# Learning an antibody interface one mutant at a time: Peptidase S26 domain-containing protein

The target is the Peptidase S26 domain-containing protein from Candidatus Woykebacteria.

Target sequence: MWFPFSRYKVVGHSMEPTFRDGDPLWVNRLSYLFSSPKLDDIVTIQLQGQRGKVLLKKIKKVTKDSKYFVEGLNKTDSYDSRHFGPIDKNKILGKVIKKY

Starting antibody, heavy and light variable domains: VH: QVQLPESGPRLVKPSETLSLTCSVSGESISGGNYYWTWIRQHPGKGLEWIGNIFPGGGTHYSPSLKTRLTISIDTSKNQFYLRLNSATAADTAVYYCARSGDPLRPSPGRDGGMDVWGQGTTVTVSS VL: DIVMTQSPLSLPVTPGEPASISCRSSQSLVDSNGDNELDWYLQKPGQSPQLLIYLASNRASGVPDRFSGSGSGTYFTLKISRVEAEDVGVYYCMQRDLTTATFGQGTKVEIK

Co-folded model of the target and the binder:
């Protein structure tokens, strides 16, 4: 499949008010084949131990050894790197291109 | 008052595992505001960062030690640990534990300066 | 890896005179908030290191105001406006983020 974009439906409230539960998004799953994730990218991630669950977060820091500190936009209702620390690139599935 | 005493054997034989404990008193290690850090200093040399652990998150290691190094935590004992496998004379050093954080920063869990250090413990690797 | 280079490596001083130590990094230390992730430490003889300055310019609690830090990006300076006898020891700059840290080689400050 050469189409690099996929649909993603927002789950949960960690990105409110910008992204609400159920919002349809376009995600480019190939964005990071030739470039690295960057500060402020909105990304889909999948943590080990969350089978099938894909989370939406914003990159808030890129470390010098290429780890990614991610946070939800809704700071009081987000399980993110403030709880599980920075993540490796292989946990980042794609870049959000736009909402619907 | 927060204190971070290091403990463990002072003499380790070559090829054995160097194991140290940092006992944290005066605060909970599981509070989520700090990275818990190991540093060492070889005789007559400068400081070398070894690695850290974030409770609930993960461990991060100096590339030069990564293949032999394990840092772990026991929140019920309020302790974190250093294991360095296959010790050699080159591992002879003073070992420090420290906490890394910036209590003045508004974003909890973000790394800051190492504001509290242990007193250091000397480990000699010798036959 | 980021390389941290201090200058000078040895700094003999006379009490009451100013002192200045520089630290250069191989990459910019500026983070997303505009902060320079560079700290300074002093290790007095026979003691554990102690934090002097964090984020390039902020004095840690209890540090006398004769110590000041400045700089941005790749070049940083620690200044002591009037050196006291208790200020002898080895000064280290350190770059850090959440998952890595690197010390400079150290600058030994001692009385002439």

Nothing here was measured in a laboratory: the structures and the effects on binding are all a model's predictions. Residues are numbered sequentially along each chain.

1. The first reference was the starting design, and the first mutant carried heavy G57->F/heavy P108->W/light R96->E. Its predicted binding to the target fell far short of the reference. In the reference, heavy G57, in the second heavy loop (H2), lay lightly against the target's H83 and F84. Heavy P108, in the third heavy loop (H3), grazed R82, and light R96, in the third light loop (L3), grazed K64. The model could not place the mutant reliably on the target, so there are no new contacts to read. Light E96 would at least have offered K64 an opposite charge, so the bulky new rings are the likelier problem, but the three changes were not separated. The starting design remained the reference.

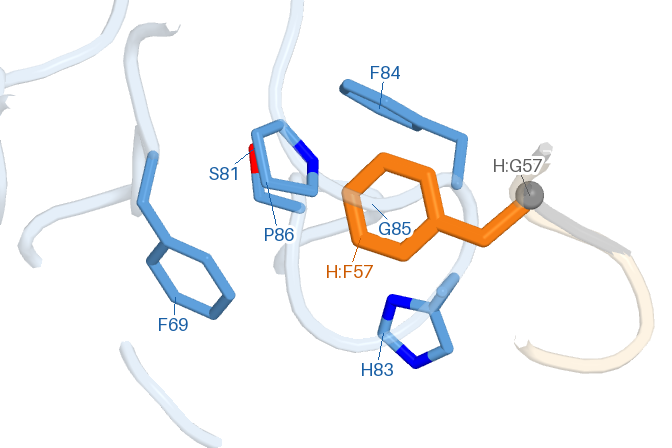
Heavy G57->F laid onto the earlier design's pose, with the old side chain in gray, the new one in orange and target residues including H83, F84 and P86 in blue. Each close-up shows one of several predicted models, with close polar atoms joined by dashes; the description keeps to bonds found in a majority of the models.

2. Next came heavy F54->Y/light Q95->W/light D97->W; mutant against reference, the predicted result was much worse. Heavy F54, in H2, had only light contact with R82, H83 and G85, and light Q95 had little more with K64. Light D97 did far more: it formed a salt bridge with K64, hydrogen-bonded to that residue's backbone and packed against T63, despite sitting near the like-charged D65. Again the model gave no dependable placement. Tryptophan cannot replace the negative charge that D97 offered K64, which may have mattered, though the other two changes cannot be cleared. The reference stayed put.

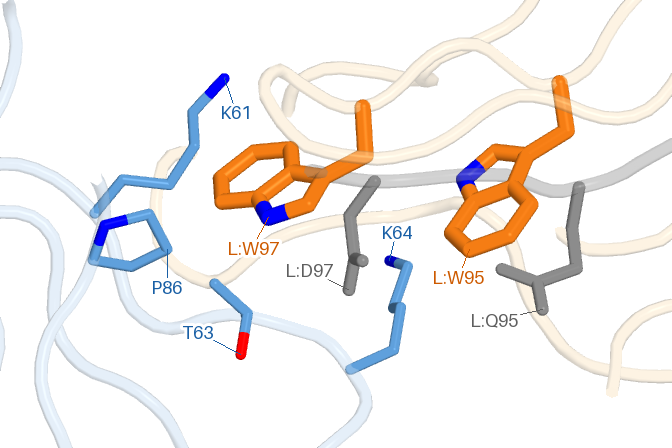
Light D97->W and light Q95->W, shown with the target's K61, T63, K64 and P86.

3. If heavy G56->L/heavy G57->K/light S32->V were tested, it should come out far behind the reference, according to the model. The two neighboring H2 glycines lay lightly against H83 and F84, while light S32, in the first light loop (L1), brushed L39 and K60. The mutant's position on the target could not be trusted. Two bare glycines had become two long side chains, so crowding is a reasonable suspicion, but valine also cost light S32 its polar hydroxyl. The reference did not change.

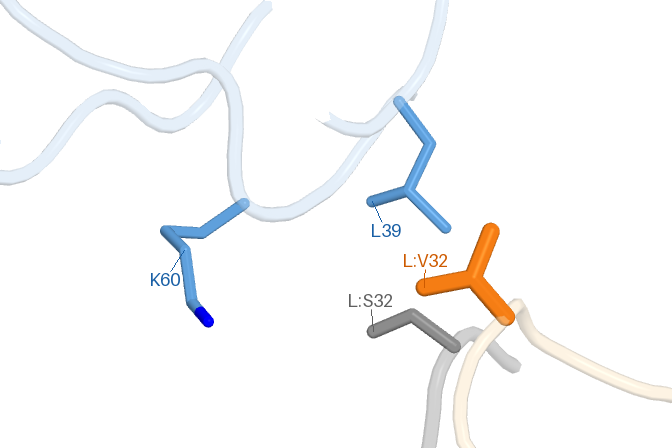
Light S32->V laid onto the earlier design's pose, beside the target's L39 and K60.

4. With heavy G57->L in place, and nothing else altered, the antibody plausibly binds the target far worse, the model suggested. This mutant tested the H2 glycine alone. Its light contact with H83 and F84 gave way to a complex the model could not settle. Since leucine is neither charged nor aromatic, the likeliest inference is that the trouble lies in having a sizable side chain here at all. The starting design was kept as the reference.

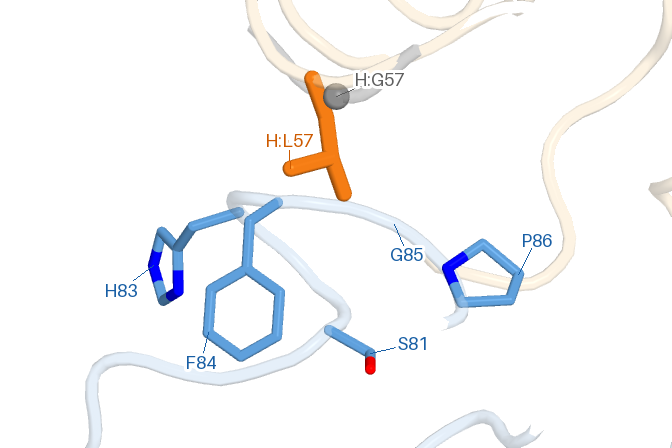
Heavy G57->L laid onto the earlier design's pose, near the target's S81, H83, F84, G85 and P86.

5. It was heavy G57->Y/light Q95->N/light D97->L that was evaluated next, and the result was predicted to be a much looser binder than the reference. Tyrosine took the place of the glycine beside H83 and F84, asparagine that of the glutamine near K64, and leucine that of the aspartate that had bridged to K64. No trustworthy complex emerged. Bulk at heavy 57 and the charge lost at light 97 are both plausible causes, and this mutant cannot rank them. The reference was unchanged.

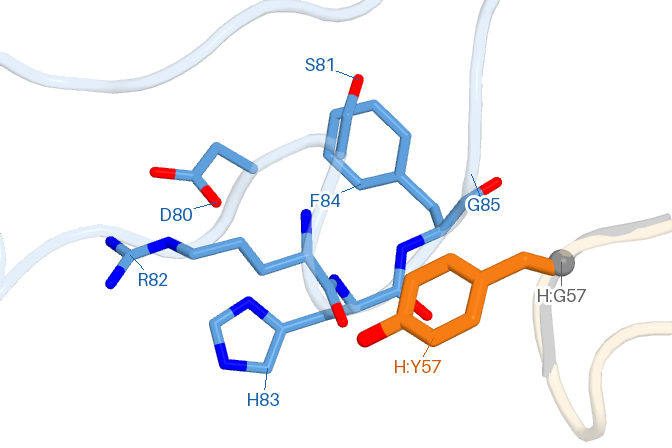
Heavy G57->Y laid onto the earlier design's pose, with target residues from D80 to G85.

6. The mutant heavy Y35->P/heavy F54->Y/heavy P108->E was predicted to outperform the reference. Heavy Y35, in the first heavy loop (H1), had lightly touched G85 and P86; proline there made no lasting contact. Heavy E108 had none either, where P108 had grazed R82. Heavy Y54, however, packed firmly against F84, G85 and P86, where F54 had only skimmed the surface. Nearby, heavy N33 in H1 gained contact with R82 and H83 and a hydrogen bond to H83. An aromatic ring suits F84 and P86, so Y54 may have contributed, but the credit belongs to the trio. This mutant became the new reference.

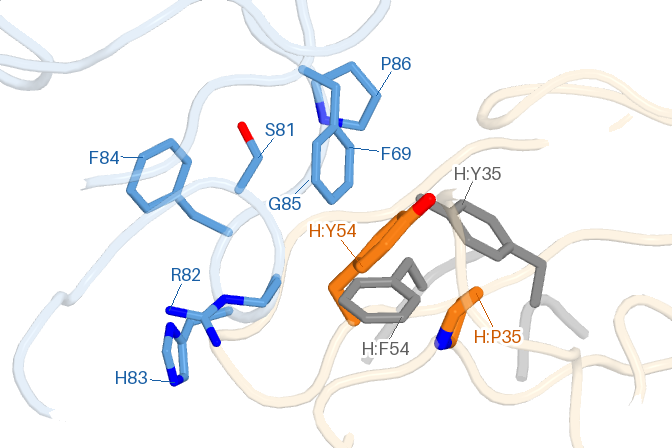
Heavy F54->Y and heavy Y35->P, with the target's R82, H83, F84, G85 and P86 among the residues drawn.

7. For heavy P103->L/light D31->N/light L98->Y, the comparison with the new reference read worse, as predicted. Heavy P103, in H3, had packed on F69, and leucine lost that contact. Light D31, in L1, had a salt bridge to K61; asparagine still touched K61 but carried no charge to pair with it. Light Y98, in L3, kept K61, F69 and P86 but lost the T63 contact made by L98. The missing charge opposite K61 is a sensible suspect, not an isolated one. The mutant from trial 6 stayed as the reference.

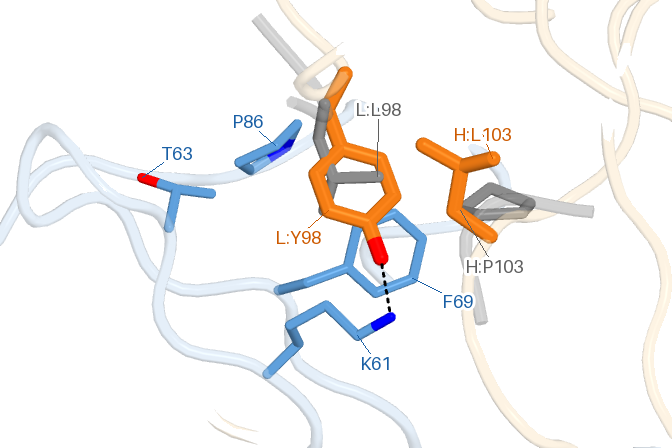
Light L98->Y and heavy P103->L, with the target's K61, T63, F69 and P86.

8. If heavy D111->N were tested, it should come out about level with the reference, by the model's estimate. This H3 residue had no lasting contact with the target as aspartate and none as asparagine. Removing a charge that was not engaged with the target would be expected to change little. The reference was retained.

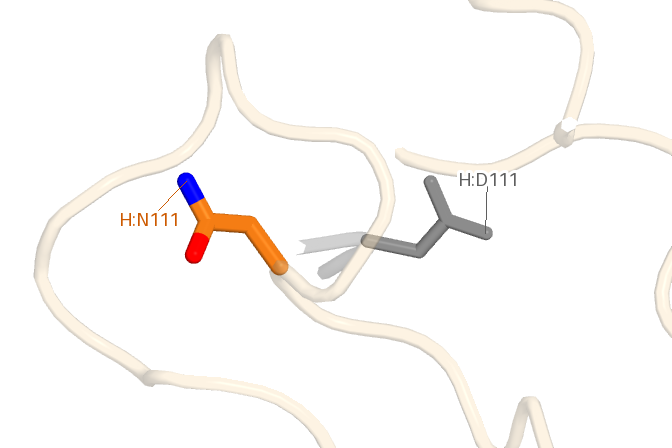
Heavy D111->N, where no target residue lies close enough to be drawn.

9. With heavy G58->R/light E37->D/light D97->T in place, the antibody plausibly binds the target far worse, in the model's view. Heavy G58, in H2, had lain lightly against F84. Light E37, in L1, had salt bridges to K61 and K64, and light D97 had its own salt bridge to K64. The mutant could not be placed with confidence. Aspartate keeps the charge at light 37 on a shorter side chain, whereas threonine removes it at light 97; a large arginine also arrived near F84. Which change did the damage remains unknown. The reference stood.

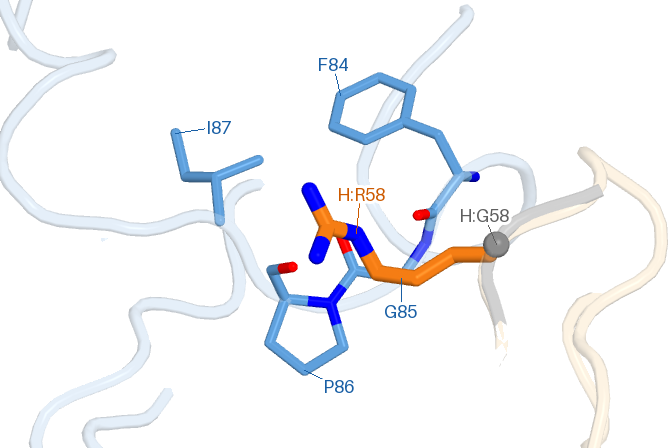
Heavy G58->R laid onto the earlier design's pose, near the target's F84, G85, P86 and I87.

10. It was heavy L104->V that came next, and it was predicted to be about as tight a binder as the reference. Leucine at this H3 position packed on K60, K61, F69 and E71, while valine kept only K60 and F69. Both side chains are greasy, and the shorter one still covered F69, which may be why so little changed. The reference was not replaced.

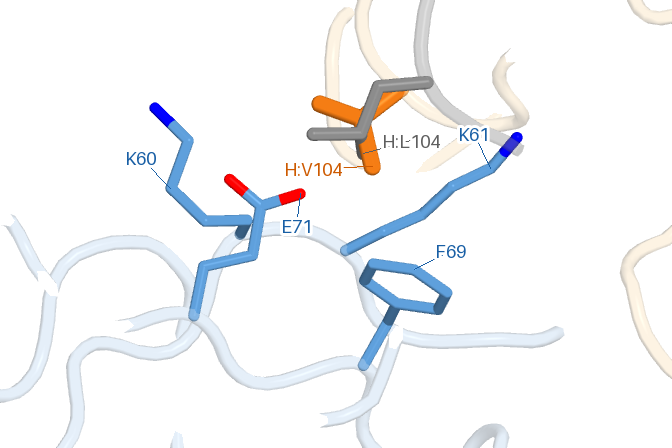
Heavy L104->V, with the target's K60, K61, F69 and E71.

11. The heavy P103->L mutant's predicted binding roughly paralleled the reference's. Leucine again lost the contact with F69, and neighboring heavy L104 let go of K60, but light D97 gained a salt bridge with K61. That new charge pairing may have offset the losses. Alone, then, this change looked neutral, which makes it an unlikely sole cause of trial 7's weaker prediction. The reference carried on.

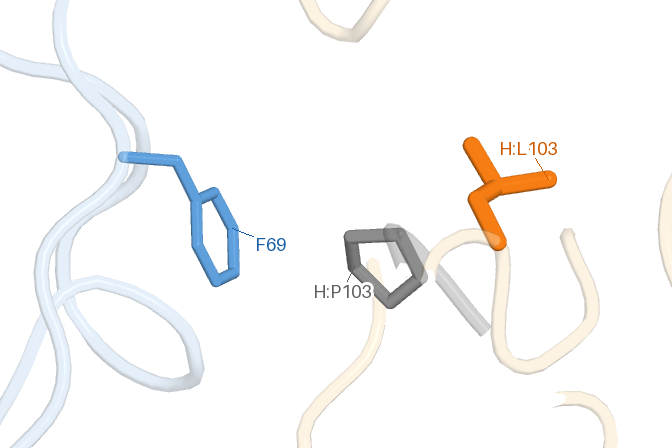
Heavy P103->L, beside the target's F69.

12. Heavy N33->L/heavy P55->S/light T99->H, set against the reference, came out about equal in the prediction. Heavy L33 kept its contact with R82 but lost both packing and hydrogen bond at H83. Heavy S55, in H2, touched R82 and H83 as lightly as proline had. Light H99, in L3, kept T99's hydrogen bond to D65 and its contact with K67, exchanging P86 for T63. Heavy Y54 also reached H83, and light D97 formed a salt bridge with K61. Gains and losses appear to balance. The reference was kept.

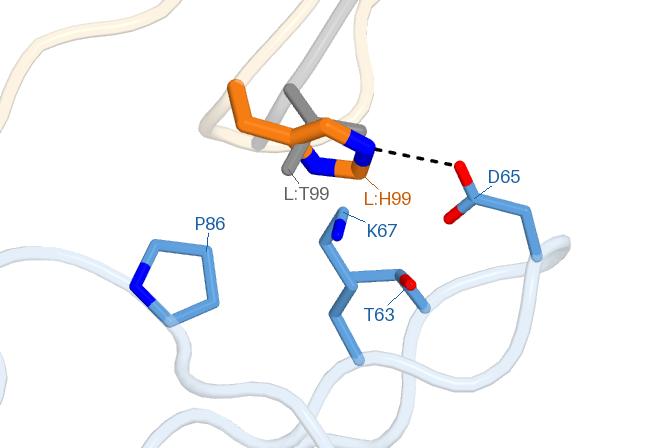
Light T99->H, with the target's T63, D65, K67 and P86.

13. If heavy P55->K were tested, it should come out roughly level with the reference, the model indicated. Lysine packed on H83, where proline had only brushed H83 and R82. In exchange, heavy N33 lost its packing and hydrogen bond at H83, and heavy P103 left F69. One contact on H83 seems to have stood in for another, with no net benefit. The reference held.

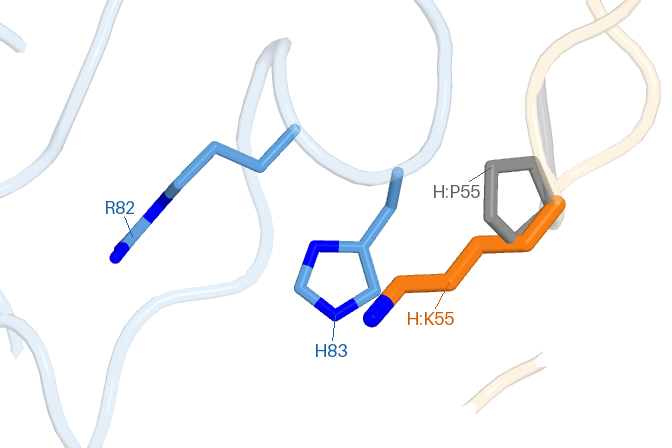
Heavy P55->K, with the target's R82 and H83.

14. With heavy G56->N/light S32->T/light Q95->R in place, the antibody plausibly binds the target worse, the model suggested. Heavy N56 kept the backbone-to-backbone hydrogen bond with H83, added one to Y79 and packed on H83 and F84. Light T32 preserved serine's packing on V62 and hydrogen bond to its backbone. Light R95 lost the slight touch on K64, perhaps because like charges repel. Elsewhere, the backbone of light S28 gained a hydrogen bond to K64, but light D97 lost its hydrogen bond to K64's backbone, heavy P103 left F69, heavy L104 left K60, and heavy D102 ended up near the like-charged E71. More contacts at H83 did not bring a better prediction. The reference remained.

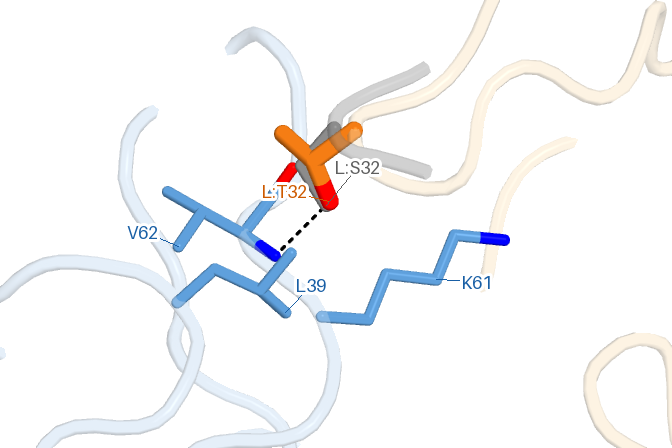
Light S32->T, with the target's L39, K61 and V62.

15. It was heavy Y54->D that was evaluated, and the result was predicted to be a far looser binder than the reference. The tyrosine had packed on F84, G85 and P86; with aspartate, the model found no convincing placement. As a single change, this points directly at the position. A small, charged side chain is a poor substitute for an aromatic ring against F84 and P86. The reference kept its tyrosine.

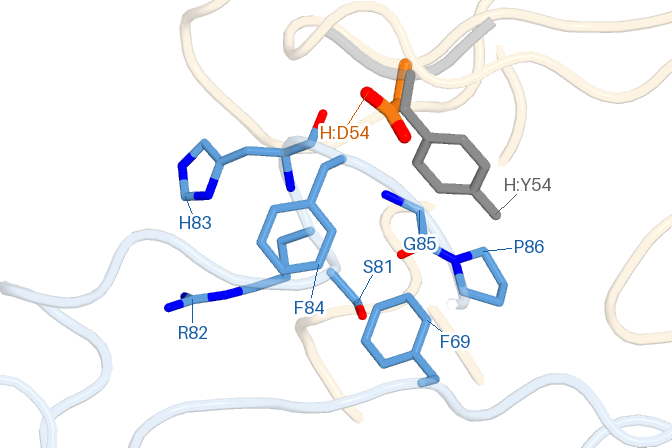
Heavy Y54->D laid onto the earlier design's pose, near the target's R82, H83, F84, G85 and P86, among others.

16. The heavy H60->F mutant was predicted to outperform the reference. Histidine at this H2 position had only grazed P86, whereas phenylalanine packed on K67, G85 and P86. Light T99 lost its hydrogen bond to D65 along the way. The likely reason for the gain is that a greasy aromatic ring suits the proline surface better than a more polar one. Because nothing else was altered, the improvement belongs to this change, and the mutant became the reference.

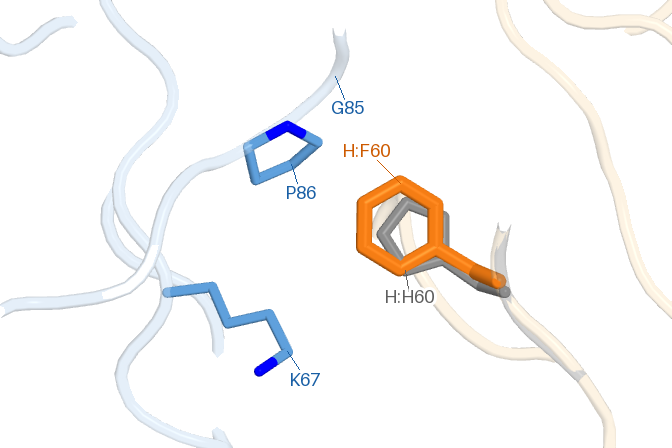
Heavy H60->F, with the target's K67, G85 and P86.

17. Heavy Y54->W/light E37->D/light A101->G, mutant against the updated reference, was predicted to be about equivalent. Heavy W54 kept F84, G85 and P86 and extended to F69 and R82. Light D37 kept the salt bridge to K61 and added one to K64. Light 101, in L3, touched nothing in either form. Light D97 gained a salt bridge with K61 and light T99 a hydrogen bond to D65, while the backbone of light V30 lost its hydrogen bond to K64. The contacts do not explain why these additions brought no predicted gain. The reference was unchanged.

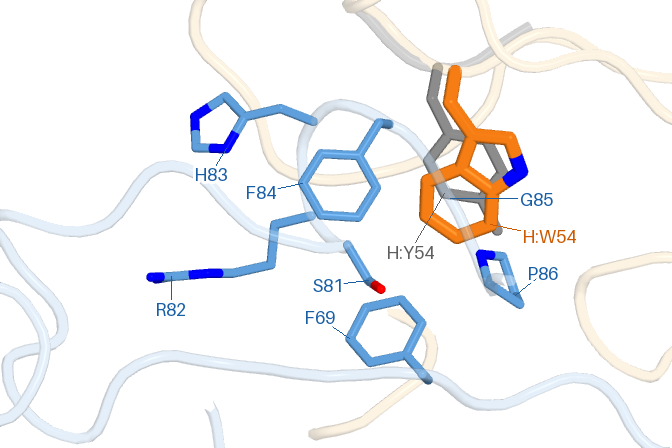
Heavy Y54->W, with the target's F69, R82, F84, G85 and P86 among the residues drawn.

18. If heavy T59->A/heavy L104->Y/heavy D111->N were tested, it should come out ahead of the reference, the model predicted. Heavy 59, in H2, and heavy 111 had no lasting contact before or after. Heavy Y104 gave up leucine's packing on K60, K61 and F69. In its place, heavy Y34 in H1 packed on F69 and R82, and heavy E108 packed on K60, where opposite charges should be at ease. Heavy N33 lost its contacts with R82 and H83. The rearrangement may account for the gain, but the changes were not separated; heavy D111->N had looked neutral alone in an earlier reference. This mutant was carried forward.

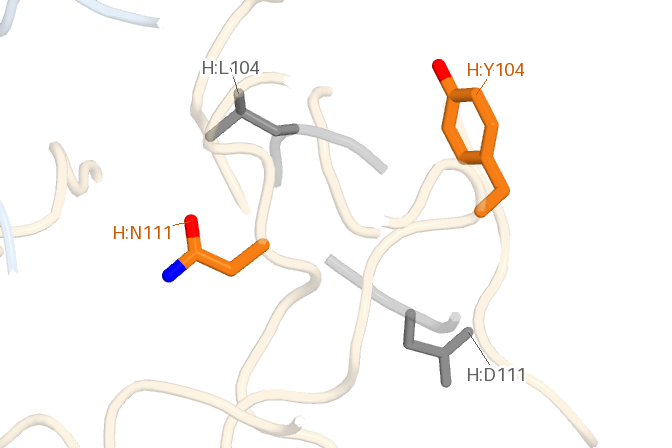
Heavy L104->Y and heavy D111->N, with the old binder laid onto the new pose and no target residue close enough to be drawn.

The mutant from trial 18 is the overall best. It combines heavy Y35->P/F54->Y/T59->A/H60->F/L104->Y/P108->E/D111->N with the original light chain, and is predicted to bind far better than the starting design.

Final antibody, heavy and light variable domains: VH: QVQLPESGPRLVKPSETLSLTCSVSGESISGGNYPWTWIRQHPGKGLEWIGNIYPGGGAFYSPSLKTRLTISIDTSKNQFYLRLNSATAADTAVYYCARSGDPYRPSEGRNGGMDVWGQGTTVTVSS VL: DIVMTQSPLSLPVTPGEPASISCRSSQSLVDSNGDNELDWYLQKPGQSPQLLIYLASNRASGVPDRFSGSGSGTYFTLKISRVEAEDVGVYYCMQRDLTTATFGQGTKVEIK

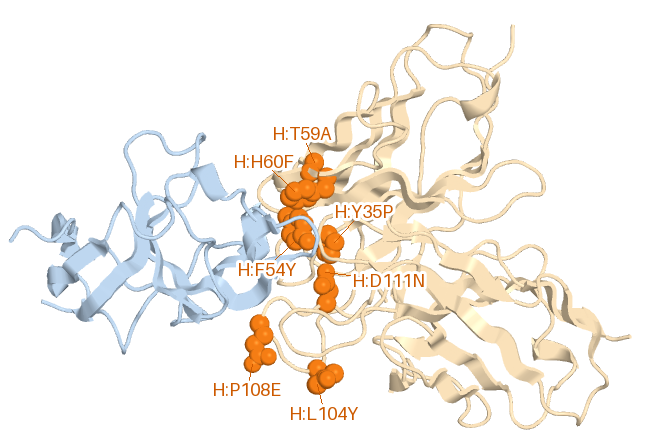
The whole final complex, with the target in pale blue, the antibody in pale orange and the side chains that differ from the start as orange spheres.

## What this target wants from a binder

The predictions favor a negatively charged light chain facing the target's lysines. In the final model, light D31, E37 and D97 all pair with K61, and D97 also hydrogen-bonds to K64's backbone. Every mutant that removed the charge at 31 or 97 was predicted to be worse, though always alongside other changes. At 37, aspartate appeared in one mutant that held level and one that failed. Between these charges, light L98 offers a greasy side chain to T63, F69 and P86.

On the heavy chain, the predictions favor aromatic rings against the F84 to P86 stretch. Position 60 gives the clearest gain, with phenylalanine ahead of histidine. Position 54 wants a ring: aspartate alone was predicted to be ruinous, while tryptophan held level in combination.

The predictions also favor leaving heavy G57 bare. Leucine failed there alone, and phenylalanine, lysine and tyrosine failed in company. Heavy G56 bonds to H83 through its backbone, and neither mutant that enlarged it did well, though neither isolated it. Extra positive charge near K64 looks unwise, on the weaker evidence of one combined mutant.

Other positions look forgiving. Heavy 55 and 103 accepted single substitutions with little predicted effect, as did 104 with valine. Contacts with H83 from heavy N33 or K55 brought no clear benefit, so a longer tally of contacts is not, by itself, a sign of a better binder.